Minibinder variants against a Sagittula DUF309 domain-containing protein

Target sequence: MSFVPYVPGRTPRPPDGAYDALKEVSVPLQACGAWHAGLRFYRDGAFWEAHEVWEAVWMAAPEKSAEKLMVQGVIQLANARLKRRMGRDAAADRLEEIAADLMREAWARGGEAVMGVMPSDSSICEL

Starting binder, 85 residues: SEKKRLKRRFLELLEEFLKNGKDEEVDKEIREVAKKLKKALPDSDFFDYLHLYYAGGDDPDFGQDPAISPSFVRKVVKKLKKMLK

The site was a mostly helical surface of the target. Binder helices 3 and 4 lay against target W58 and M59, the loop between them reached target A91, R94 and L95, and charged target residues such as R13, D16, K64 and R88 lay around these patches. All structures and binding effects here were predicted by evaluating computer models of the complex, and none were measured.

The first variant combined F46Q and R74K. Binder F46 had packed against target W58 and M59, and binder R74 had formed a salt bridge with target D16. With these swaps, binding was predicted to weaken greatly, and no reliable pose emerged. Polar glutamine probably replaced the ring poorly on that hydrophobic surface, though neither swap was tested alone.

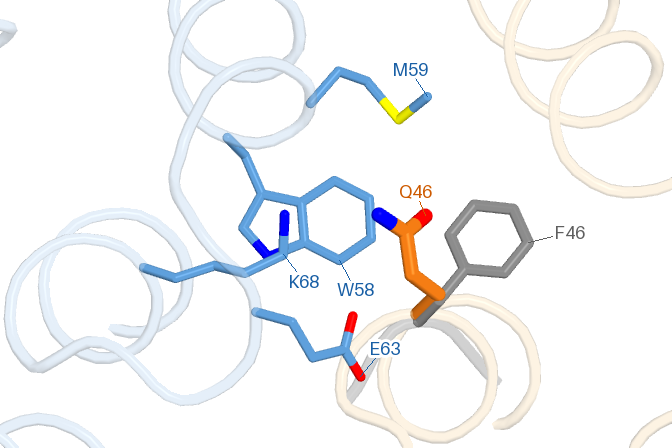
F46Q beside target W58, M59, E63 and K68, with the old side chain gray, the new one orange and target residues blue. Here and below, any dashes link polar atoms that lie close in one sampled model; the description keeps to bonds found in a majority of the models.

R74K appeared again with I68D and K75F. Binder I68 had made backbone hydrogen bonds to target R13 and W48 and packed on W48, while binder K75 had only grazed target A56 and M59. Predicted binding was judged equivalent, and the starting design stayed. Binder D68 paired with target R13 and binder F75 packed on target M59, but binder K74 lost the salt bridge. Gains and losses may have cancelled.

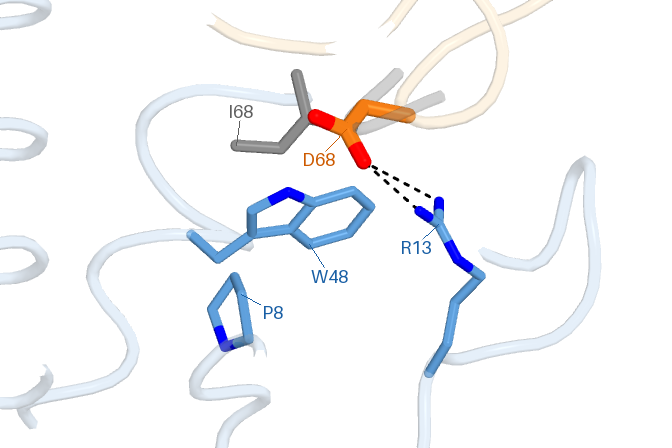
I68D beside target P8, R13 and W48.

D61H and F62T changed the binder loop, where D61 had paired with target R88 and F62 had rested on target A91, R94 and L95. The variant was a much weaker predicted hit and could not be docked with confidence. Losing both a negative charge and a large ring plausibly loosened the loop's hold on this basic, partly hydrophobic patch.

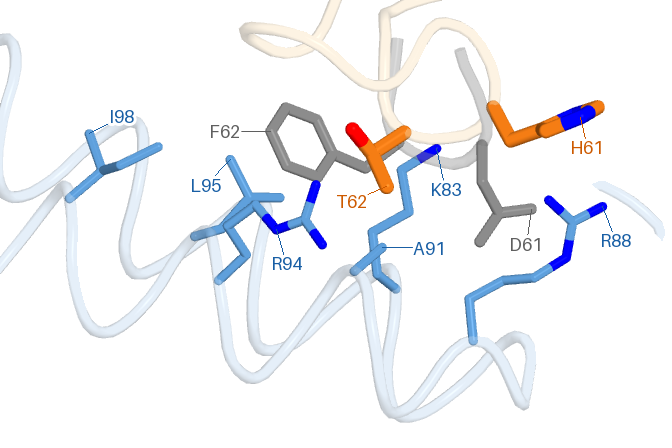
F62T and D61H overlaid on the earlier pose, near target R88, A91, R94 and L95.

F46Y added a hydroxyl to the ring on target W58 and M59, and Y53R replaced a binder residue that had brushed target H51 and E55. So edited, the binder was expected to bind less strongly, and its placement was uncertain. Burying the hydroxyl or the new charge may have been costly.

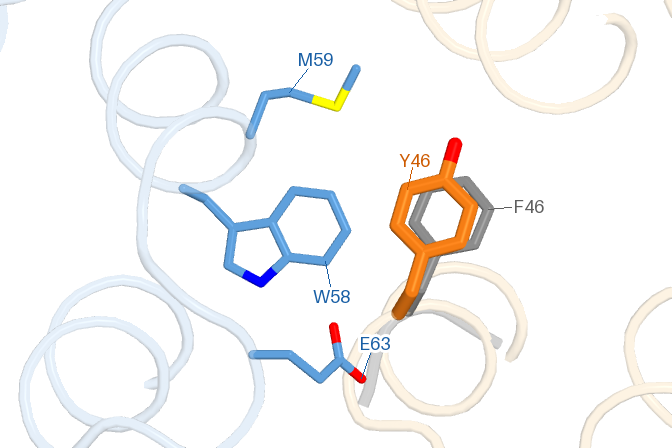
F46Y beside target W58, M59 and E63.

F46W enlarged the same ring, and Q64M replaced a binder loop residue in faint contact with target N79 and K83. By prediction, this variant bound about as strongly, and it was not kept. Binder W46 still packed on target W58 and M59, with a backbone hydrogen bond to target E63, and binder M64 packed on target H51 and N79. Binder F72 lost target W58, which may have offset the gains.

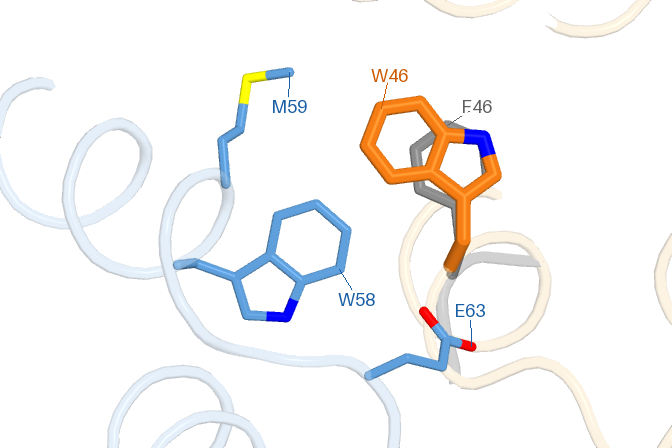
F46W beside target W58, M59 and E63.

F62Y, F72M and R74K came next. Binder F62 had covered target A91, R94 and L95, binder F72 had packed on target E55, W58 and M59, and binder R74 had paired with target D16. Together the swaps lowered predicted affinity and left no trustworthy pose. Since an earlier variant had tolerated R74K, changing the phenylalanines was the likelier cause.

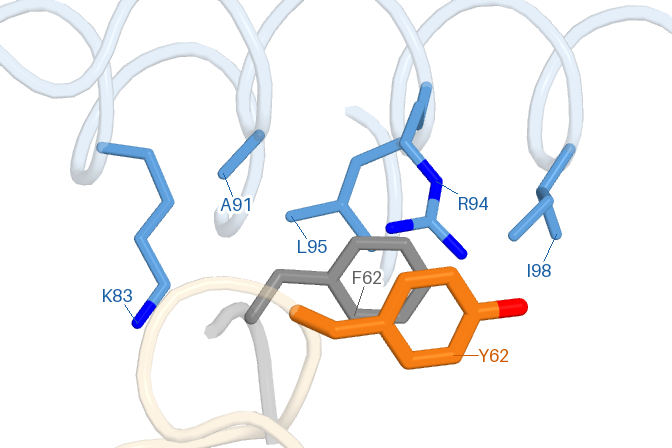
F62Y beside target K83, A91, R94, L95 and I98.

D45R and S71H then accompanied F46W. Binder D45 had formed a salt bridge with target K64, packed on target K68 and hydrogen-bonded through backbone atoms near target E63. Binder F46 had lain on target W58 and M59, and binder S71 had hydrogen-bonded to target K23. Binding was predicted to fall sharply, with no dependable pose. F46W had been tolerated before, so suspicion fell on the charge reversal beside the target's lysines, or on the bulkier histidine.

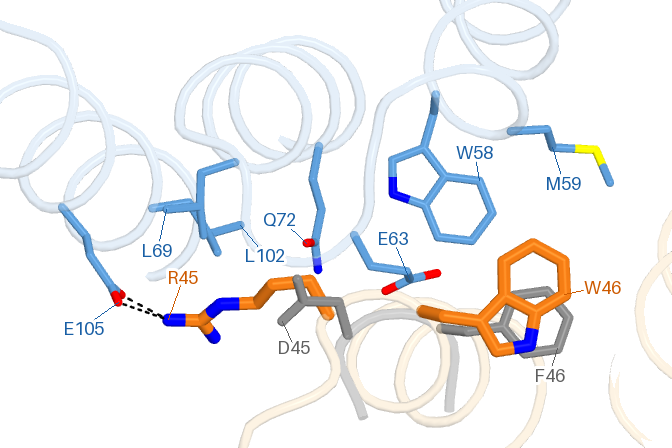
D45R and F46W near target W58, M59, E63 and Q72.

Another variant carried D43E, G63F and F72M. Binder D43 had made a backbone hydrogen bond to target K64, binder G63 had skimmed target K83, and binder F72 had lain across target E55, W58 and M59. Computed binding was judged far worse, and the pose was unresolved. Both variants with F72M had now lost ground, hinting that flexible methionine replaced the flat ring poorly, though other swaps were present each time.

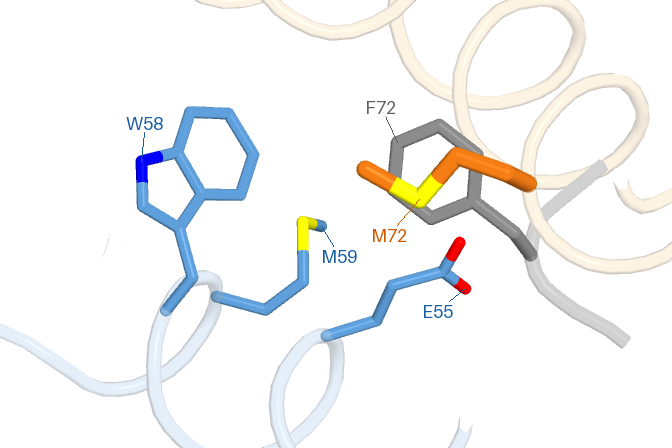
F72M beside target E55, W58 and M59.

L52I, G63L and K75L followed. Binder L52 had packed on target Q76 and I98, while binder G63 had barely reached target K83, and binder K75 target A56 and M59. This was a stronger predicted hit and became the best design so far. Binder I52 made looser contact, but binder L63 gained a backbone hydrogen bond to target K83, and binder L75 packed on target A56 and M59. Binder Y49 added packing on target E55, binder P70 settled on target D16, and binder S71 switched from target K23 to D20. Leucine plausibly suited the nonpolar patch better than lysine, though the credit could not be divided.

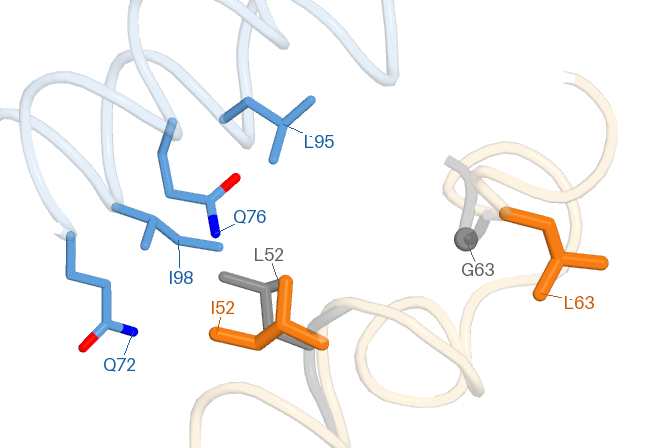
L52I and G63L, with target Q72, Q76, L95 and I98.

On this new background, G56K and D58S changed binder loop residues with no lasting target contact. The edited binder was expected to bind far less strongly, and no convincing pose was found. Contacts did not explain this, but glycine may have allowed a turn that lysine could not.

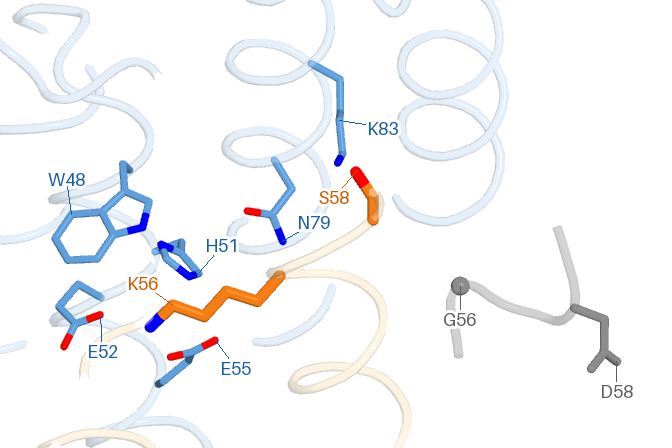
G56K and D58S overlaid on the earlier pose, near target H51, E52, E55 and N79.

K22P, P66Y and R74K were tried together. Binder K22 had made no regular contact, binder P66 had packed on target P8 with backbone hydrogen bonds to target Y6 and R13, and binder R74 had paired with target D16. The models suggested weaker binding. Binder Y66 packed on target P8 and W48, and binder D65 gained salt bridges to target K83 and R88. The lost hydrogen bonds and D16 pairing may have outweighed these, or the new proline may have strained the binder.

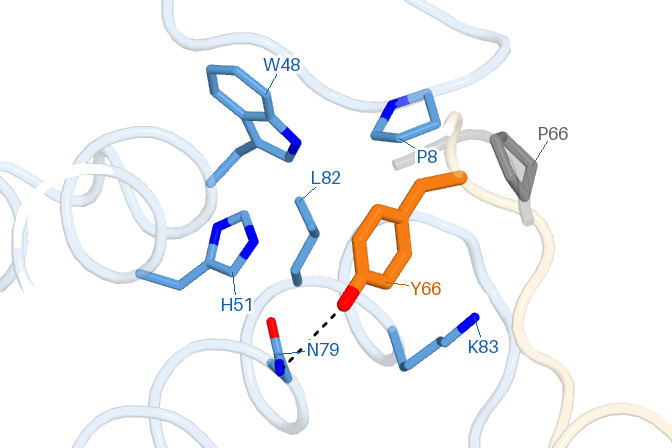
P66Y beside target P8, W48, H51 and N79.

E32K and D58S, at binder positions with no stable contact, were combined with R74K at the salt bridge to target D16. Predicted affinity dropped. Binder S58 grazed target R94, binder K74 hardly reached target D16, and binder S71 lost its hydrogen bond to target D20. Lysine seemed unable to hold the aspartate as arginine's broader head had. A pose survived with D58S, pointing to G56K as the likelier cause of the earlier collapse.

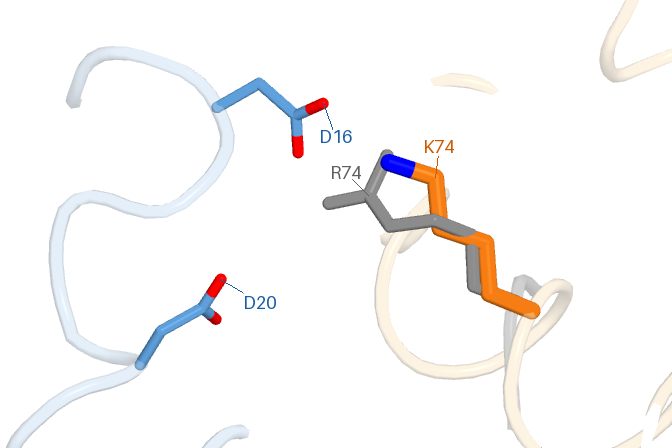
R74K beside target D16 and D20.

P66Y returned with Y54F. Binder Y54 had made no persistent contact, and binder P66 had engaged target Y6, P8 and R13. Binding was predicted to improve, making this the best design so far. Binder F54 still lacked contact and binder Y66 only packed on target P8, while binder F62 lost target I98 and binder L63 lost its bond to target K83. The contacts did not account for the gain, which may have arisen within the binder.

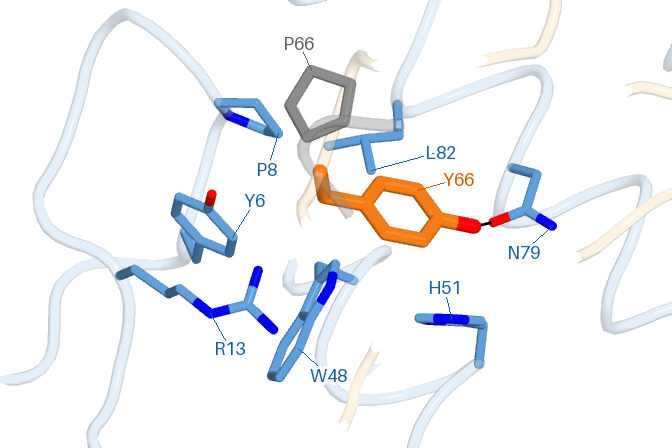
P66Y beside target Y6, P8, R13 and W48.

From there, I52L restored the original leucine where binder I52 had just touched target Q72 and Q76, and Y66K replaced the ring on target P8. Computed binding was judged better, and both swaps were carried forward. Binder L52 packed on target Q76, while binder K66 made no steady contact. Binder F62 regained target I98, and binder F62 and Q64 made backbone hydrogen bonds to target K83. Leucine's shape, a reseated loop or both may have helped.

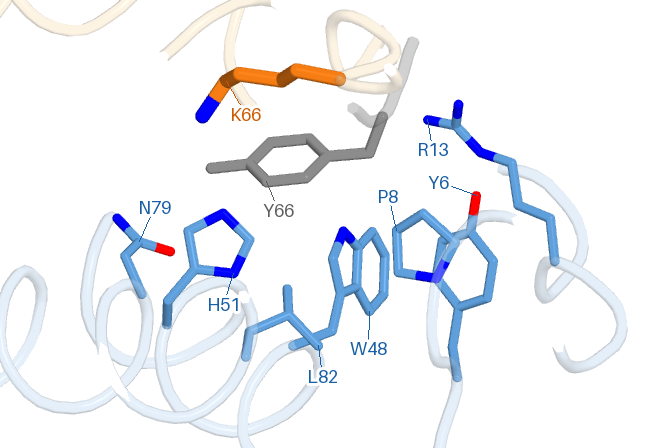
Y66K near target Y6, P8, R13 and W48.

K66V replaced that free binder lysine, and R74W replaced the partner of target D16. The result was a far weaker predicted hit. The binder took a different pose, with its V66 on target P8 and its W74 on target W58 and Q72. Tryptophan could not form the salt bridge and may have drawn the binder toward another surface.

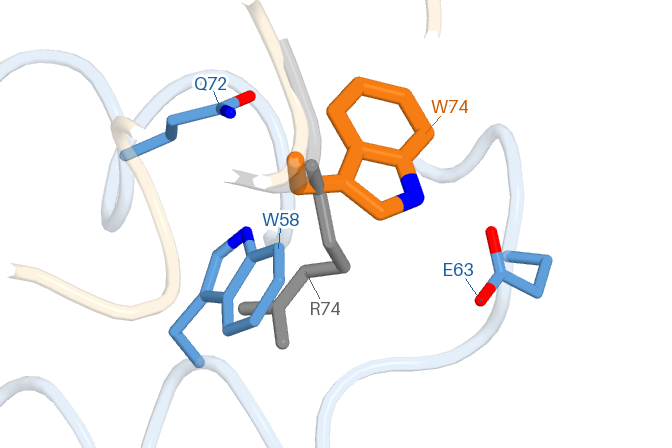
R74W, with the old and new binders overlaid, near target W58, E63 and Q72.

A67Y, S69H and P70K changed the approach to binder helix 4. Binder A67 had brushed target R13, binder S69 had hydrogen-bonded to target E52, and binder P70 had packed on target D16. This binder was expected to bind much less strongly and had no credible pose. Larger side chains may have crowded the turn, and losing serine and proline may have unsettled the helix's start.

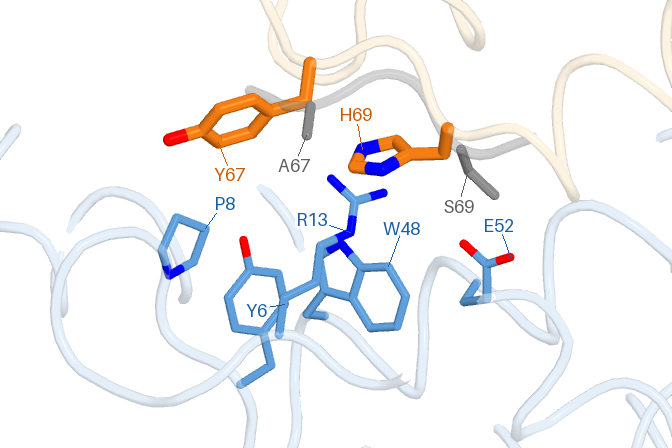
S69H and A67Y overlaid on the earlier pose, near target R13, W48 and E52.

The best design overall was the I52L and Y66K variant, with a confidently modelled interface and far better predicted binding than the start. Its net swaps were Y54F, G63L, P66K and K75L.

Final binder: SEKKRLKRRFLELLEEFLKNGKDEEVDKEIREVAKKLKKALPDSDFFDYLHLYFAGGDDPDFLQDKAISPSFVRLVVKKLKKMLK

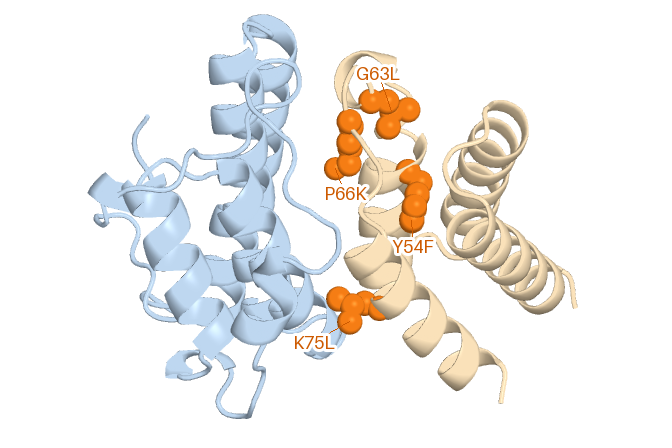
The final complex, with the target pale blue, the binder pale orange and side chains that differ from the start as orange spheres.

The predictions favored an aromatic core of binder F46, Y49 and F72 around target W58, with Y49 also hydrogen-bonding to target E55. They favored leucine at binder 75 on target A56 and M59, leucine at binder 52 on target Q76, and phenylalanine at binder 62 against target A91, R94, L95 and I98. Around these, the best model matched charges: binder D45 with target K64, binder D59 and D61 with target R94, binder D65 with target R88, and binder R74 with target D16. Small binder serines at 69 and 71 supplied hydrogen bonds to target E52, D20 and K23, while binder 66 needed no direct contact.

Because swaps always came in groups, the cautions are inferences. The predictions argued against polar groups at binder 46 and 62, methionine at 72, a positive charge at 45, replacing R74 or G56, and added bulk at 67 and 69 to 71.